Stepwise mutation of a minibinder against an archaeal DUF5817 domain-containing protein

The target is a DUF5817 domain-containing protein from Archaea.

Target sequence: MYGIVICSMCGRARVIDLTSKSSSCPYCGNPEKTDKMVVVYRHRDQDNVRQALGQAAGFEKPDPKEEKAKKRRIEKADPYSTMIYKYEHATDLDEKMEILAKGLTKSKGTFTIEDVQEIVGEKNAEKYVAAMMDRCYIAEVRPGRYKSS

Starting binder sequence: QFTEDMSQEEMVIAMRHLRRMMMRAMRAILAGRDVRENRFKLAVFRELYRRVAAIYERVRAAQ

Structure prediction before any mutation:
């Protein structure tokens, strides 16, 4: 049985053998007991766990084709209008949240729940802000004002 | 593919821990501390959170 854990000292994710009593972080050397760590993903197959972590870590690599397409769209359209178009055509809730977080931060620097309300409607504004904070798409940088990272 | 080897309770614990780690990384980024490292961490944690959350919702919907 293998799992993904997060080092309490340096905060890096790693794969461990959950049948071992302890392990040391390969990045900072911090020793930890297996039963004291929170396992965020587990599977009996080590390659399954390594693939899950490898896919997560690979999200940072830019795709050259994707980067070129993104540049062309930005150059042709007003950033606020582009955000609205992308939001309206997204089908996945996480995609919608990321579009709003980045777009509102880009257009306004920091934004309020009223700025979200103008896009998603009065009934949905609180739900969107709460979900975006919960999944760390935004942070409250001062009371009632939000920013993407 | 995430996992048949996790209970619903274990998924909730994992998501809570990942969210805590994401918030810590985001606060560091906004403070200008180890920005590149914390952006990498945040991306990893967010992807892991999204994958566990998707499995959790699928399991709940099947009930």
């Amino acid at each position: 049985m293998y799992g993904i854990v997060i080092c309490s000292m340096c905060g890096r994710a790693r794969v461990i053998d959950l049948t071992s009593k302890s392990s040391s972080c390969p990045y900072c050397g911090n020793p930890e007991k297996t039963d004291k760590m929170v396992v965020v993903y587990r599977h009996r197959d080590q390659d399954n766990v390594r693939q899950a972590l490898g896919q997560a870590a690979g999200f940072e690599k830019p795709d050259p084709k994707e980067e070129k397409a993104k540049k062309r769209r930005i150059e042709k359209a007003d950033p606020y209008s582009t955000m609205i178009y992308k939001y309206e055509h997204a089908t996945d809730l996480d995609e919608k949240m990321e579009i709003l977080a980045k777009g509102l931060t880009k257009s306004k620097g920091t934004f309020t729940i009223e700025d979200v309300q103008e896009i998603v409607g009065e009934k949905n504004a609180e739900k969107y802000v709460a979900a975006m904070m919960d999944r760390c798409y935004i942070a409250e940088v001062r009371p009632g004002r939000y920013k993407s990272s | 593919q995430f996992t048949e080897d996790m209970s619903q309770e274990e998924m909730v614990i994992a998501m809570r821990h990942l969210r805590r780690m994401m918030m810590r990384a985001m606060r560091a980024i906004l403070a200008g501390r180890d920005v590149r490292e914390n952006r990498f961490k945040l991306a990893v944690f967010r992807e892991l959170y999204r994958r566990v959350a998707a499995i959790y919702e699928r399991v709940r919907a099947a009930q």

All structures and outcomes are computed rather than measured, with each effect judged by comparing predicted interfaces.

Step 1 puts histidine in place of Arg19 in the binder's first helix, and valine and isoleucine in place of Phe40 and Phe45 in its second. Set against the starting design, the variant is a weaker predicted binder. Position 19 trades a salt bridge with target Asp134 for packing against target Ile84, Val40 loses target Ala57, and the pose shifts, although Ile45 still meets target Ile6. Either loss could contribute.

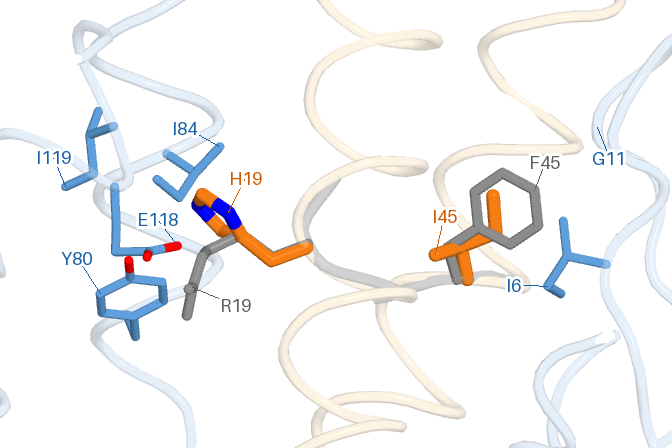
Histidine in place of Arg19 and isoleucine in place of Phe45, with target Ile6 and Ile84 (old side chains gray, new orange, target residues blue). Throughout, dashed lines are the polar contacts of just the one model drawn; the discussion ignores those that don't recur across predictions.

Step 2, again from the start, puts lysine in place of Phe40 and tyrosine in place of Val44. All told, the variant is predicted to bind far more weakly. The original residues lie against target Ala57, and Val44 also against target Ala56. The variant cannot be placed reliably, perhaps because this small nonpolar patch tolerates charge or added bulk poorly.

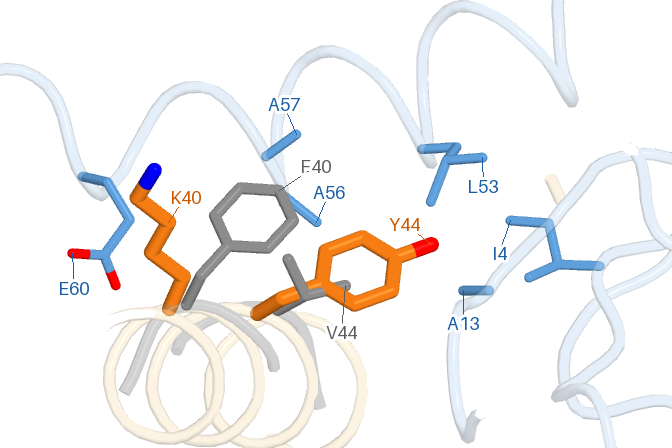
Lysine in place of Phe40 and tyrosine in place of Val44, overlaid on the earlier pose with target Ala56 and Ala57.

Step 3 puts asparagine in place of Asp5 in the N-terminal loop and leucine in place of His17 in the first helix. For this binder, the pair hinders predicted binding. Asp5 forms a salt bridge and a hydrogen bond with target Arg44 and touches target Met1, Arg42 and His43; neutral Asn5 makes only a backbone hydrogen bond to Arg42. Leu17 keeps target Val38 and adds target Ile6, apparently without compensating.

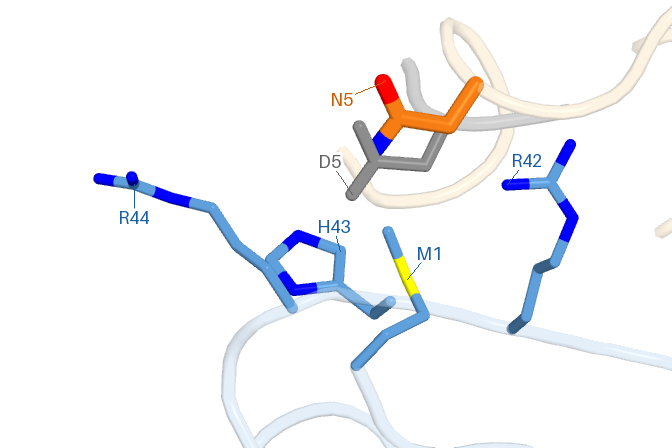
Asparagine in place of Asp5, with target Met1, Arg42, His43 and Arg44.

Step 4, with arginine in place of Met23 in the first helix and lysine in place of Glu47 in the second, is classed as enhancing predicted affinity. Arg23 largely withdraws from target Cys136, and Lys47 keeps target Ala56 but loses target Phe59. Binder Arg51 gains target Tyr41, yet the changes are mostly losses and do not explain the improvement. This variant becomes the running best.

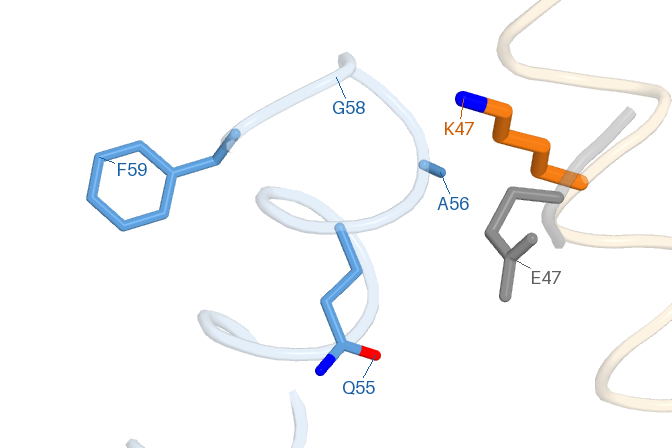
Lysine in place of Glu47, with target Ala56 and Phe59.

Step 5 puts methionine in place of Phe40 and phenylalanine in place of Leu48, both in the second helix. Set against the running best, the variant is a much weaker predicted binder. Leu48 sits against target Ile4 and Ala56; the ring additionally reaches target Tyr41, Ala52 and Leu53, while Met40 loses target Ala57. Binder Met6 and Arg51 both lose Tyr41, so the larger ring may be crowding its neighbours.

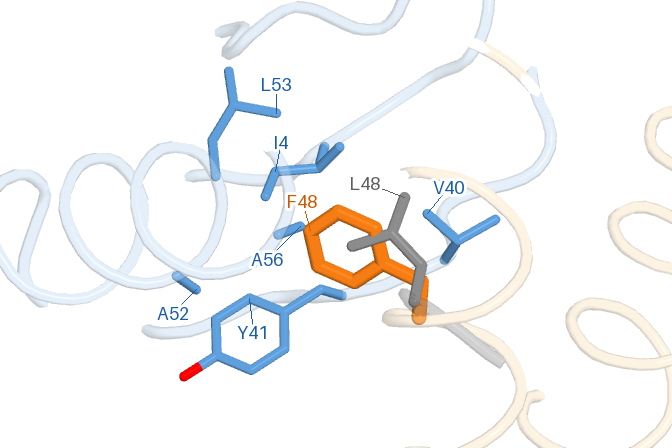
Phenylalanine in place of Leu48, with target Ile4, Tyr41, Ala52, Leu53 and Ala56.

Step 6 puts alanine in place of Ile13 and leucine in place of His17 in the first helix. Overall, modelled binding is far weaker. Position 13 only grazes target Val38 before and after. Leu17 keeps that valine but exchanges target Val40 for Ile6, and binder Asp5 loses target His43. These modest changes leave the size of the drop unexplained.

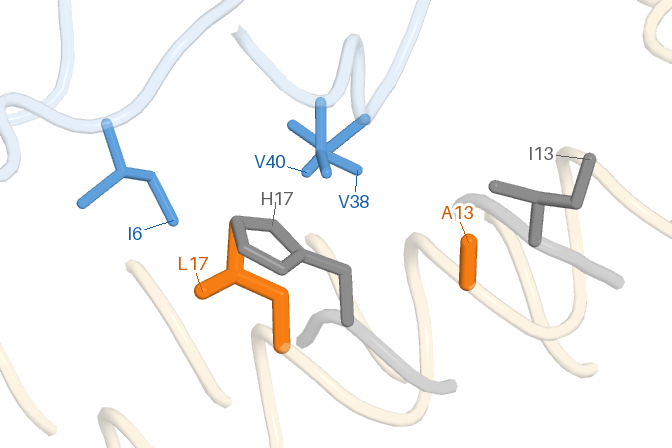
Alanine in place of Ile13 and leucine in place of His17, with target Ile6, Val38 and Val40.

Step 7 puts leucine in place of both Lys41 and Lys47, and valine in place of Ile55, all in the second helix. Together they severely hinder predicted binding, and no dependable pose emerges. Of the originals, Lys47 touches target Ala56, Ile55 skims target Tyr41, and Lys41 hydrogen-bonds to the backbone of target Cys10. A leucine side chain cannot make that bond, which is one plausible cause.

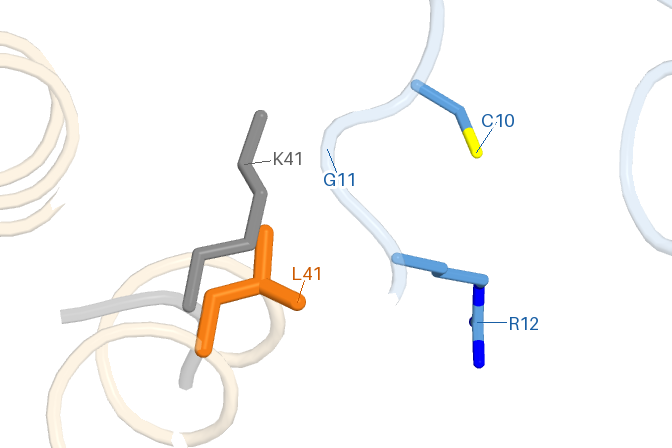
Leucine in place of Lys41, with target Cys10, Gly11 and Arg12.

Step 8, with isoleucine in place of Met6 in the loop and lysine in place of Arg39 in the second helix, is classed as strongly reducing predicted affinity. Met6 spans target Tyr41 and Arg42, whereas Ile6 meets only Arg42. Position 39 stays marginal to target Ser149, suggesting that the cost lies in replacing flexible methionine with a shorter, branched side chain.

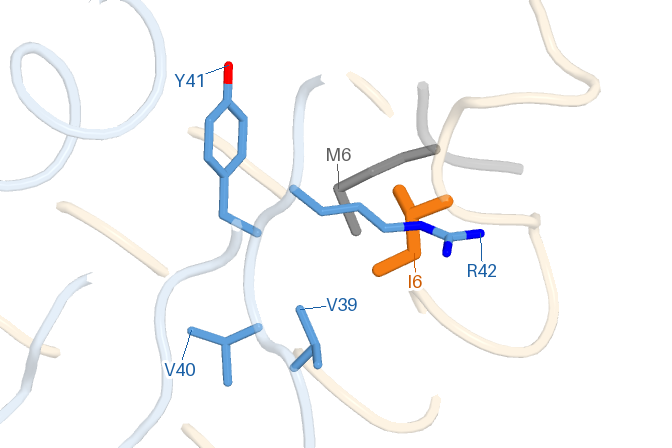
Isoleucine in place of Met6, with target Tyr41 and Arg42.

Step 9 puts alanine in place of Met6 and methionine in place of Leu30 in the first helix. Compared with the running best, the variant is a weaker predicted binder. Ala6 loses both target Tyr41 and Arg42, while Met30 settles against target Ala139 and Ser149. The loss in the loop appears to outweigh that added packing.

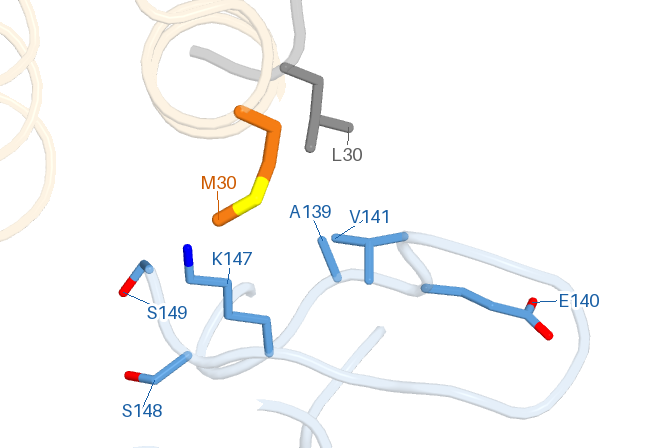
Methionine in place of Leu30, with target Ala139 and Ser149.

Step 10 puts tyrosine in place of Phe45 and alanine in place of Val52 in the second helix. All told, the variant is predicted to bind more strongly, and it becomes the running best. Tyr45 preserves the ring's contact with target Ile6 and adds a hydrogen bond to the backbone of target Gly11. Position 52 has little contact either way, so the new hydroxyl is a likely contributor, though it is not tested alone.

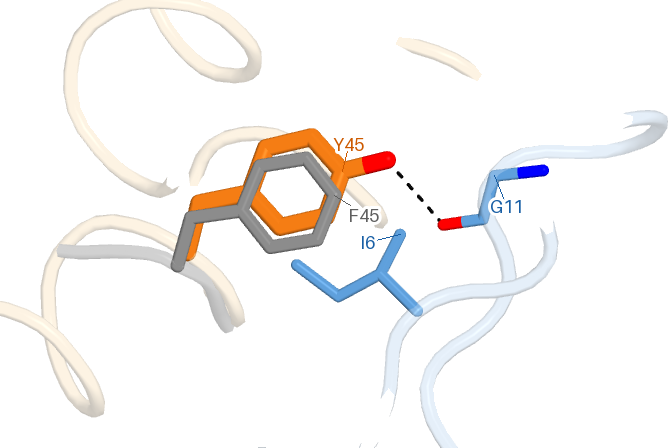
Tyrosine in place of Phe45, with target Ile6 and Gly11.

Step 11 puts tyrosine in place of Met21 in the first helix and glutamate in place of Tyr45. For this binder, the pair greatly hinders predicted binding. Tyr21 meets target Ile6 as methionine does, but Glu45 loses the bond to target Gly11 and nearly all contact with Ile6. A carboxylate probably suits this nonpolar spot poorly, although bulk at position 21 may also matter.

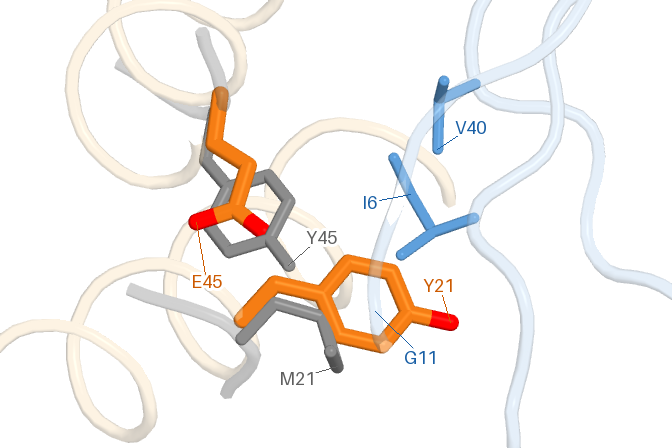
Tyrosine in place of Met21 and glutamate in place of Tyr45, with target Ile6 and Gly11.

Step 12, with alanine in place of Glu4 in the loop, asparagine in place of Lys47 and isoleucine in place of Arg51 in the second helix, is classed as enhancing predicted affinity. Position 4 gives up a salt bridge with target Arg44 and rests against target Tyr41. Asn47 keeps target Ala56 and adds a hydrogen bond to its backbone. Ile51 retains target Tyr41 and Ala52 without arginine's hydrogen bond to target Gln55. The pose shifts, and binder Phe2 gains target Gln51, Ala52 and Gln55. Shorter, uncharged side chains may allow a snugger fit, but their separate effects are unknown. All three mutations enter the running best.

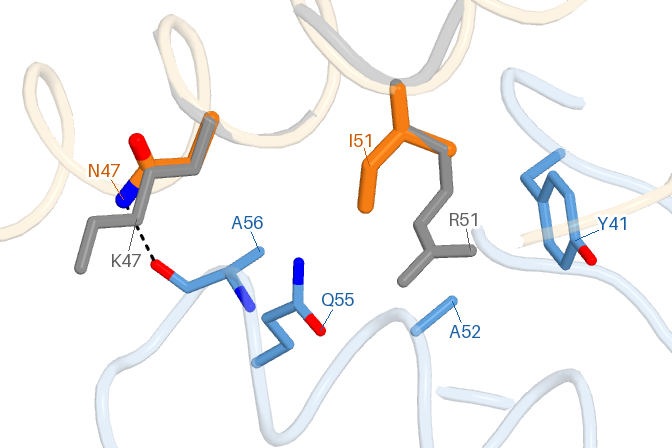
Asparagine in place of Lys47 and isoleucine in place of Arg51, with target Tyr41, Ala52, Gln55 and Ala56.

Step 13 puts tyrosine in place of Ile29 in the first helix and glutamine in place of Glu37 in the second. Set against the running best, the variant is a roughly equivalent predicted binder and is not kept. Tyr29 gains contact with target Ser149, while position 37's salt bridge with target Arg12 becomes a hydrogen bond. The effects may cancel, or both may be small.

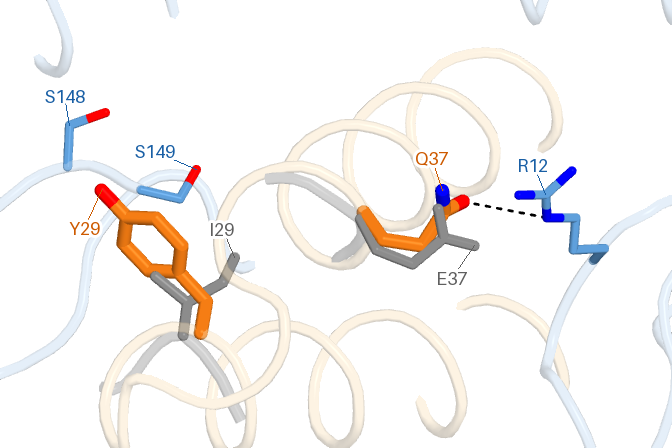
Tyrosine in place of Ile29 and glutamine in place of Glu37, with target Arg12 and Ser149.

Step 14 puts phenylalanine in place of Leu30, again with glutamine in place of Glu37. On balance, predicted binding is about the same, and the running best stands. Unlike leucine, Phe30 reaches target Ala139, Val141, Lys147 and Ser149, but Gln37 scarcely meets target Arg12. As in step 13, binder Phe40 also loses that arginine, which may offset the new packing.

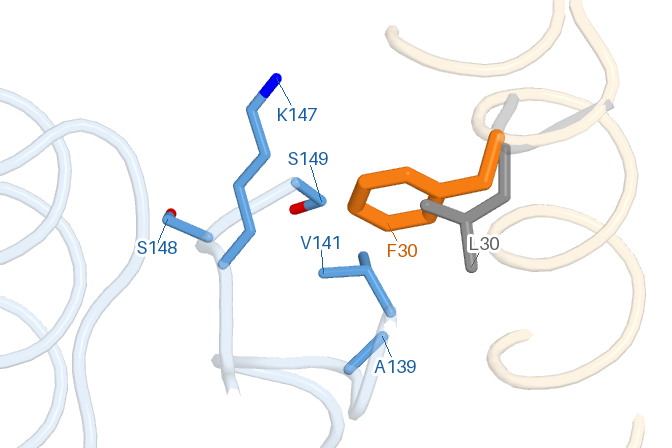
Phenylalanine in place of Leu30, with target Ala139, Val141, Lys147 and Ser149.

Step 15 puts phenylalanine in place of Arg39 and arginine in place of Lys41. In this binder, the mutations hinder predicted binding. Position 39 has no lasting target contact in either form, and Arg41 reproduces lysine's contacts with target Cys10 and Gly11. The pose shifts, but the contacts offer no clear cause.

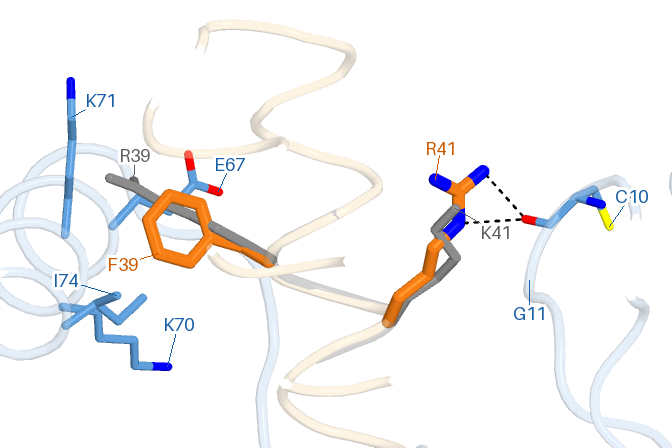
Phenylalanine in place of Arg39 and arginine in place of Lys41, with target Cys10, Gly11 and Lys70.

Step 16, with aspartate in place of Ala4 and leucine in place of His17, is classed as reducing predicted affinity. Asp4 leaves target Tyr41, and neighbouring Asp5 loses its backbone pairing with target Arg42, suggesting a loosened loop. Leu17 still touches target Val38, but it accompanies a decline for the third time and may share responsibility.

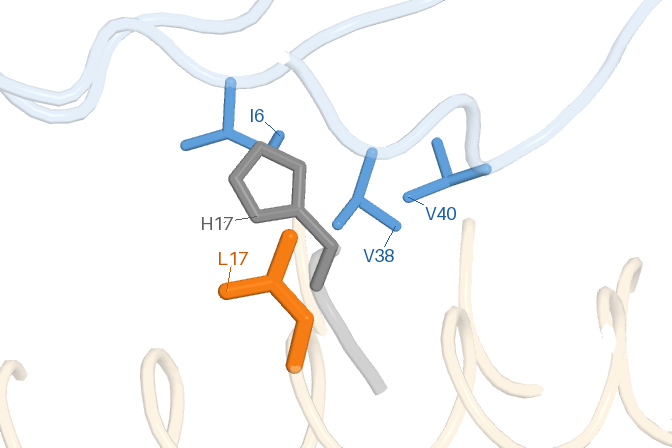
Leucine in place of His17, with target Ile6, Val38 and Val40.

Step 17 puts proline in place of Phe2 in the loop and arginine in place of Leu30. Relative to the running best, the variant is a weaker predicted binder. Phe2 covers target Gln51, Ala52 and Gln55, whereas Pro2 only brushes target Tyr41 in a shifted pose. Neither residue at position 30 engages the target steadily, so the missing ring is the likelier cause.

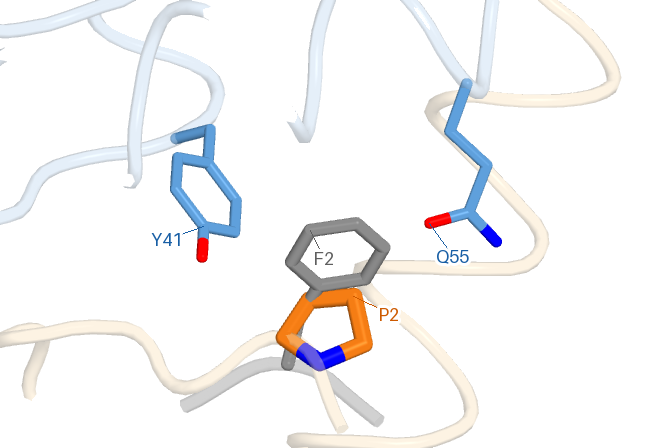
Proline in place of Phe2, with target Tyr41 and Gln55.

Step 18 puts glutamate in place of Thr3 in the loop and methionine in place of Ile51. All told, the variant is expected to bind more weakly. Glu3 keeps a backbone hydrogen bond to target Tyr41 but lacks threonine's bond to target His43. Met51 retains target Tyr41 and Ala52, which points tentatively to the lost hydroxyl.

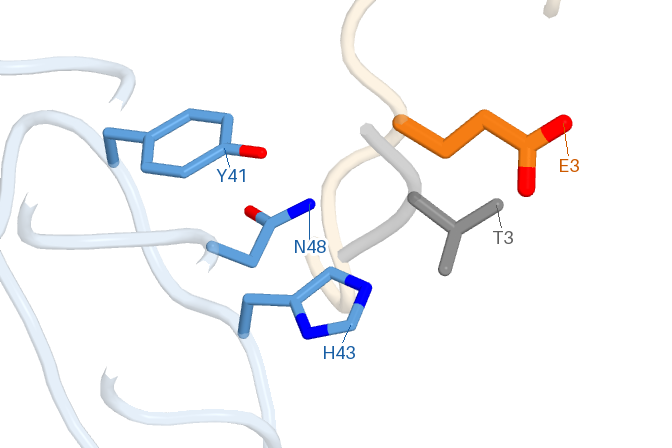
Glutamate in place of Thr3, with target Tyr41 and His43.

Step 19 puts glutamine in place of Asp5, leucine in place of Tyr45 and aspartate in place of Asn47. The combination greatly hinders predicted binding, leaving no trustworthy pose. It removes the charge that pairs with target Arg44 and the side-chain donors to the backbones of target Gly11 and Ala56. Any of these losses could matter.

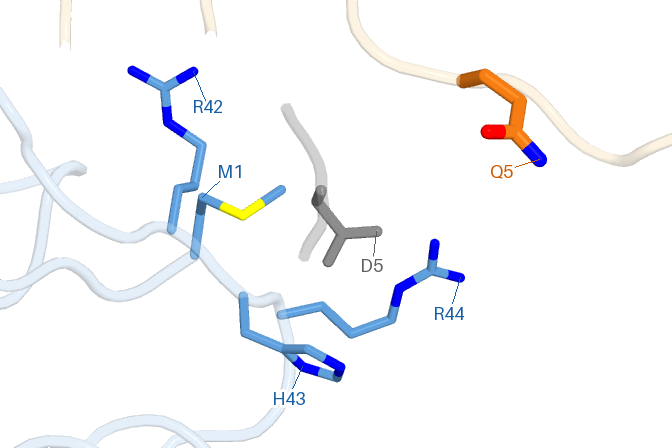
Glutamine in place of Asp5, overlaid on the earlier pose with target Arg42, His43 and Arg44.

The overall best is the step 12 variant, predicted to bind far more strongly than the start. It carries Ala4, Arg23, Tyr45, Asn47, Ile51 and Ala52, accumulated through steps 4, 10 and 12.

Final binder sequence: QFTADMSQEEMVIAMRHLRRMMRRAMRAILAGRDVRENRFKLAVYRNLYRIAAAIYERVRAAQ

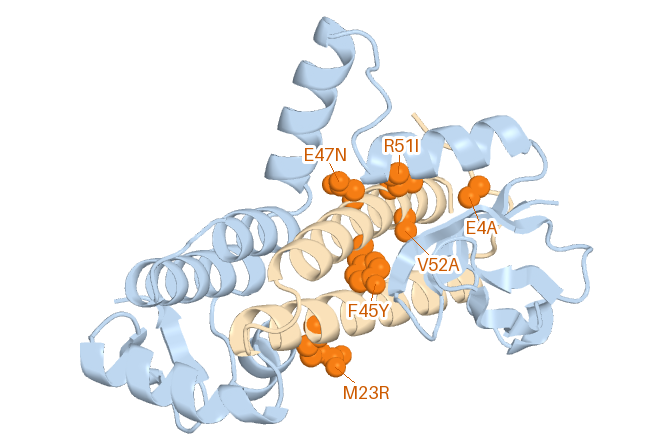
The whole final complex, with the target pale blue, the binder pale orange and side chains that differ from the start as orange spheres.

The predictions favor a binder whose N-terminal loop follows target residues 40 to 44. That loop does best with a hydroxyl at position 3 for target His43, a small residue at 4, aspartate at 5 for target Arg44 and methionine at 6, preceded by an aromatic ring at 2 against the target helix. In the first helix, Glu10 pairs with target Arg42, His17 meets target Val38, and nonpolar Ala14, Leu18 and Met21 cover target Val40 and Ile6.

In the second helix, the predictions favor phenylalanine at 40, aliphatic side chains at 44, 48 and 51, and hydrogen-bond donors for the target backbone: Lys41 for Cys10, Tyr45 for Gly11 and Asn47 for Ala56. Extra packing at binder positions 29 and 30 brings no net gain when Glu37 is also replaced. The predictions disfavor shortening Met6, neutralizing Asp5, leucine at 17, losing the rings at 2, 40 or 45, and adding rings at 44 or 48. Because every step combines mutations, these individual preferences remain inferences.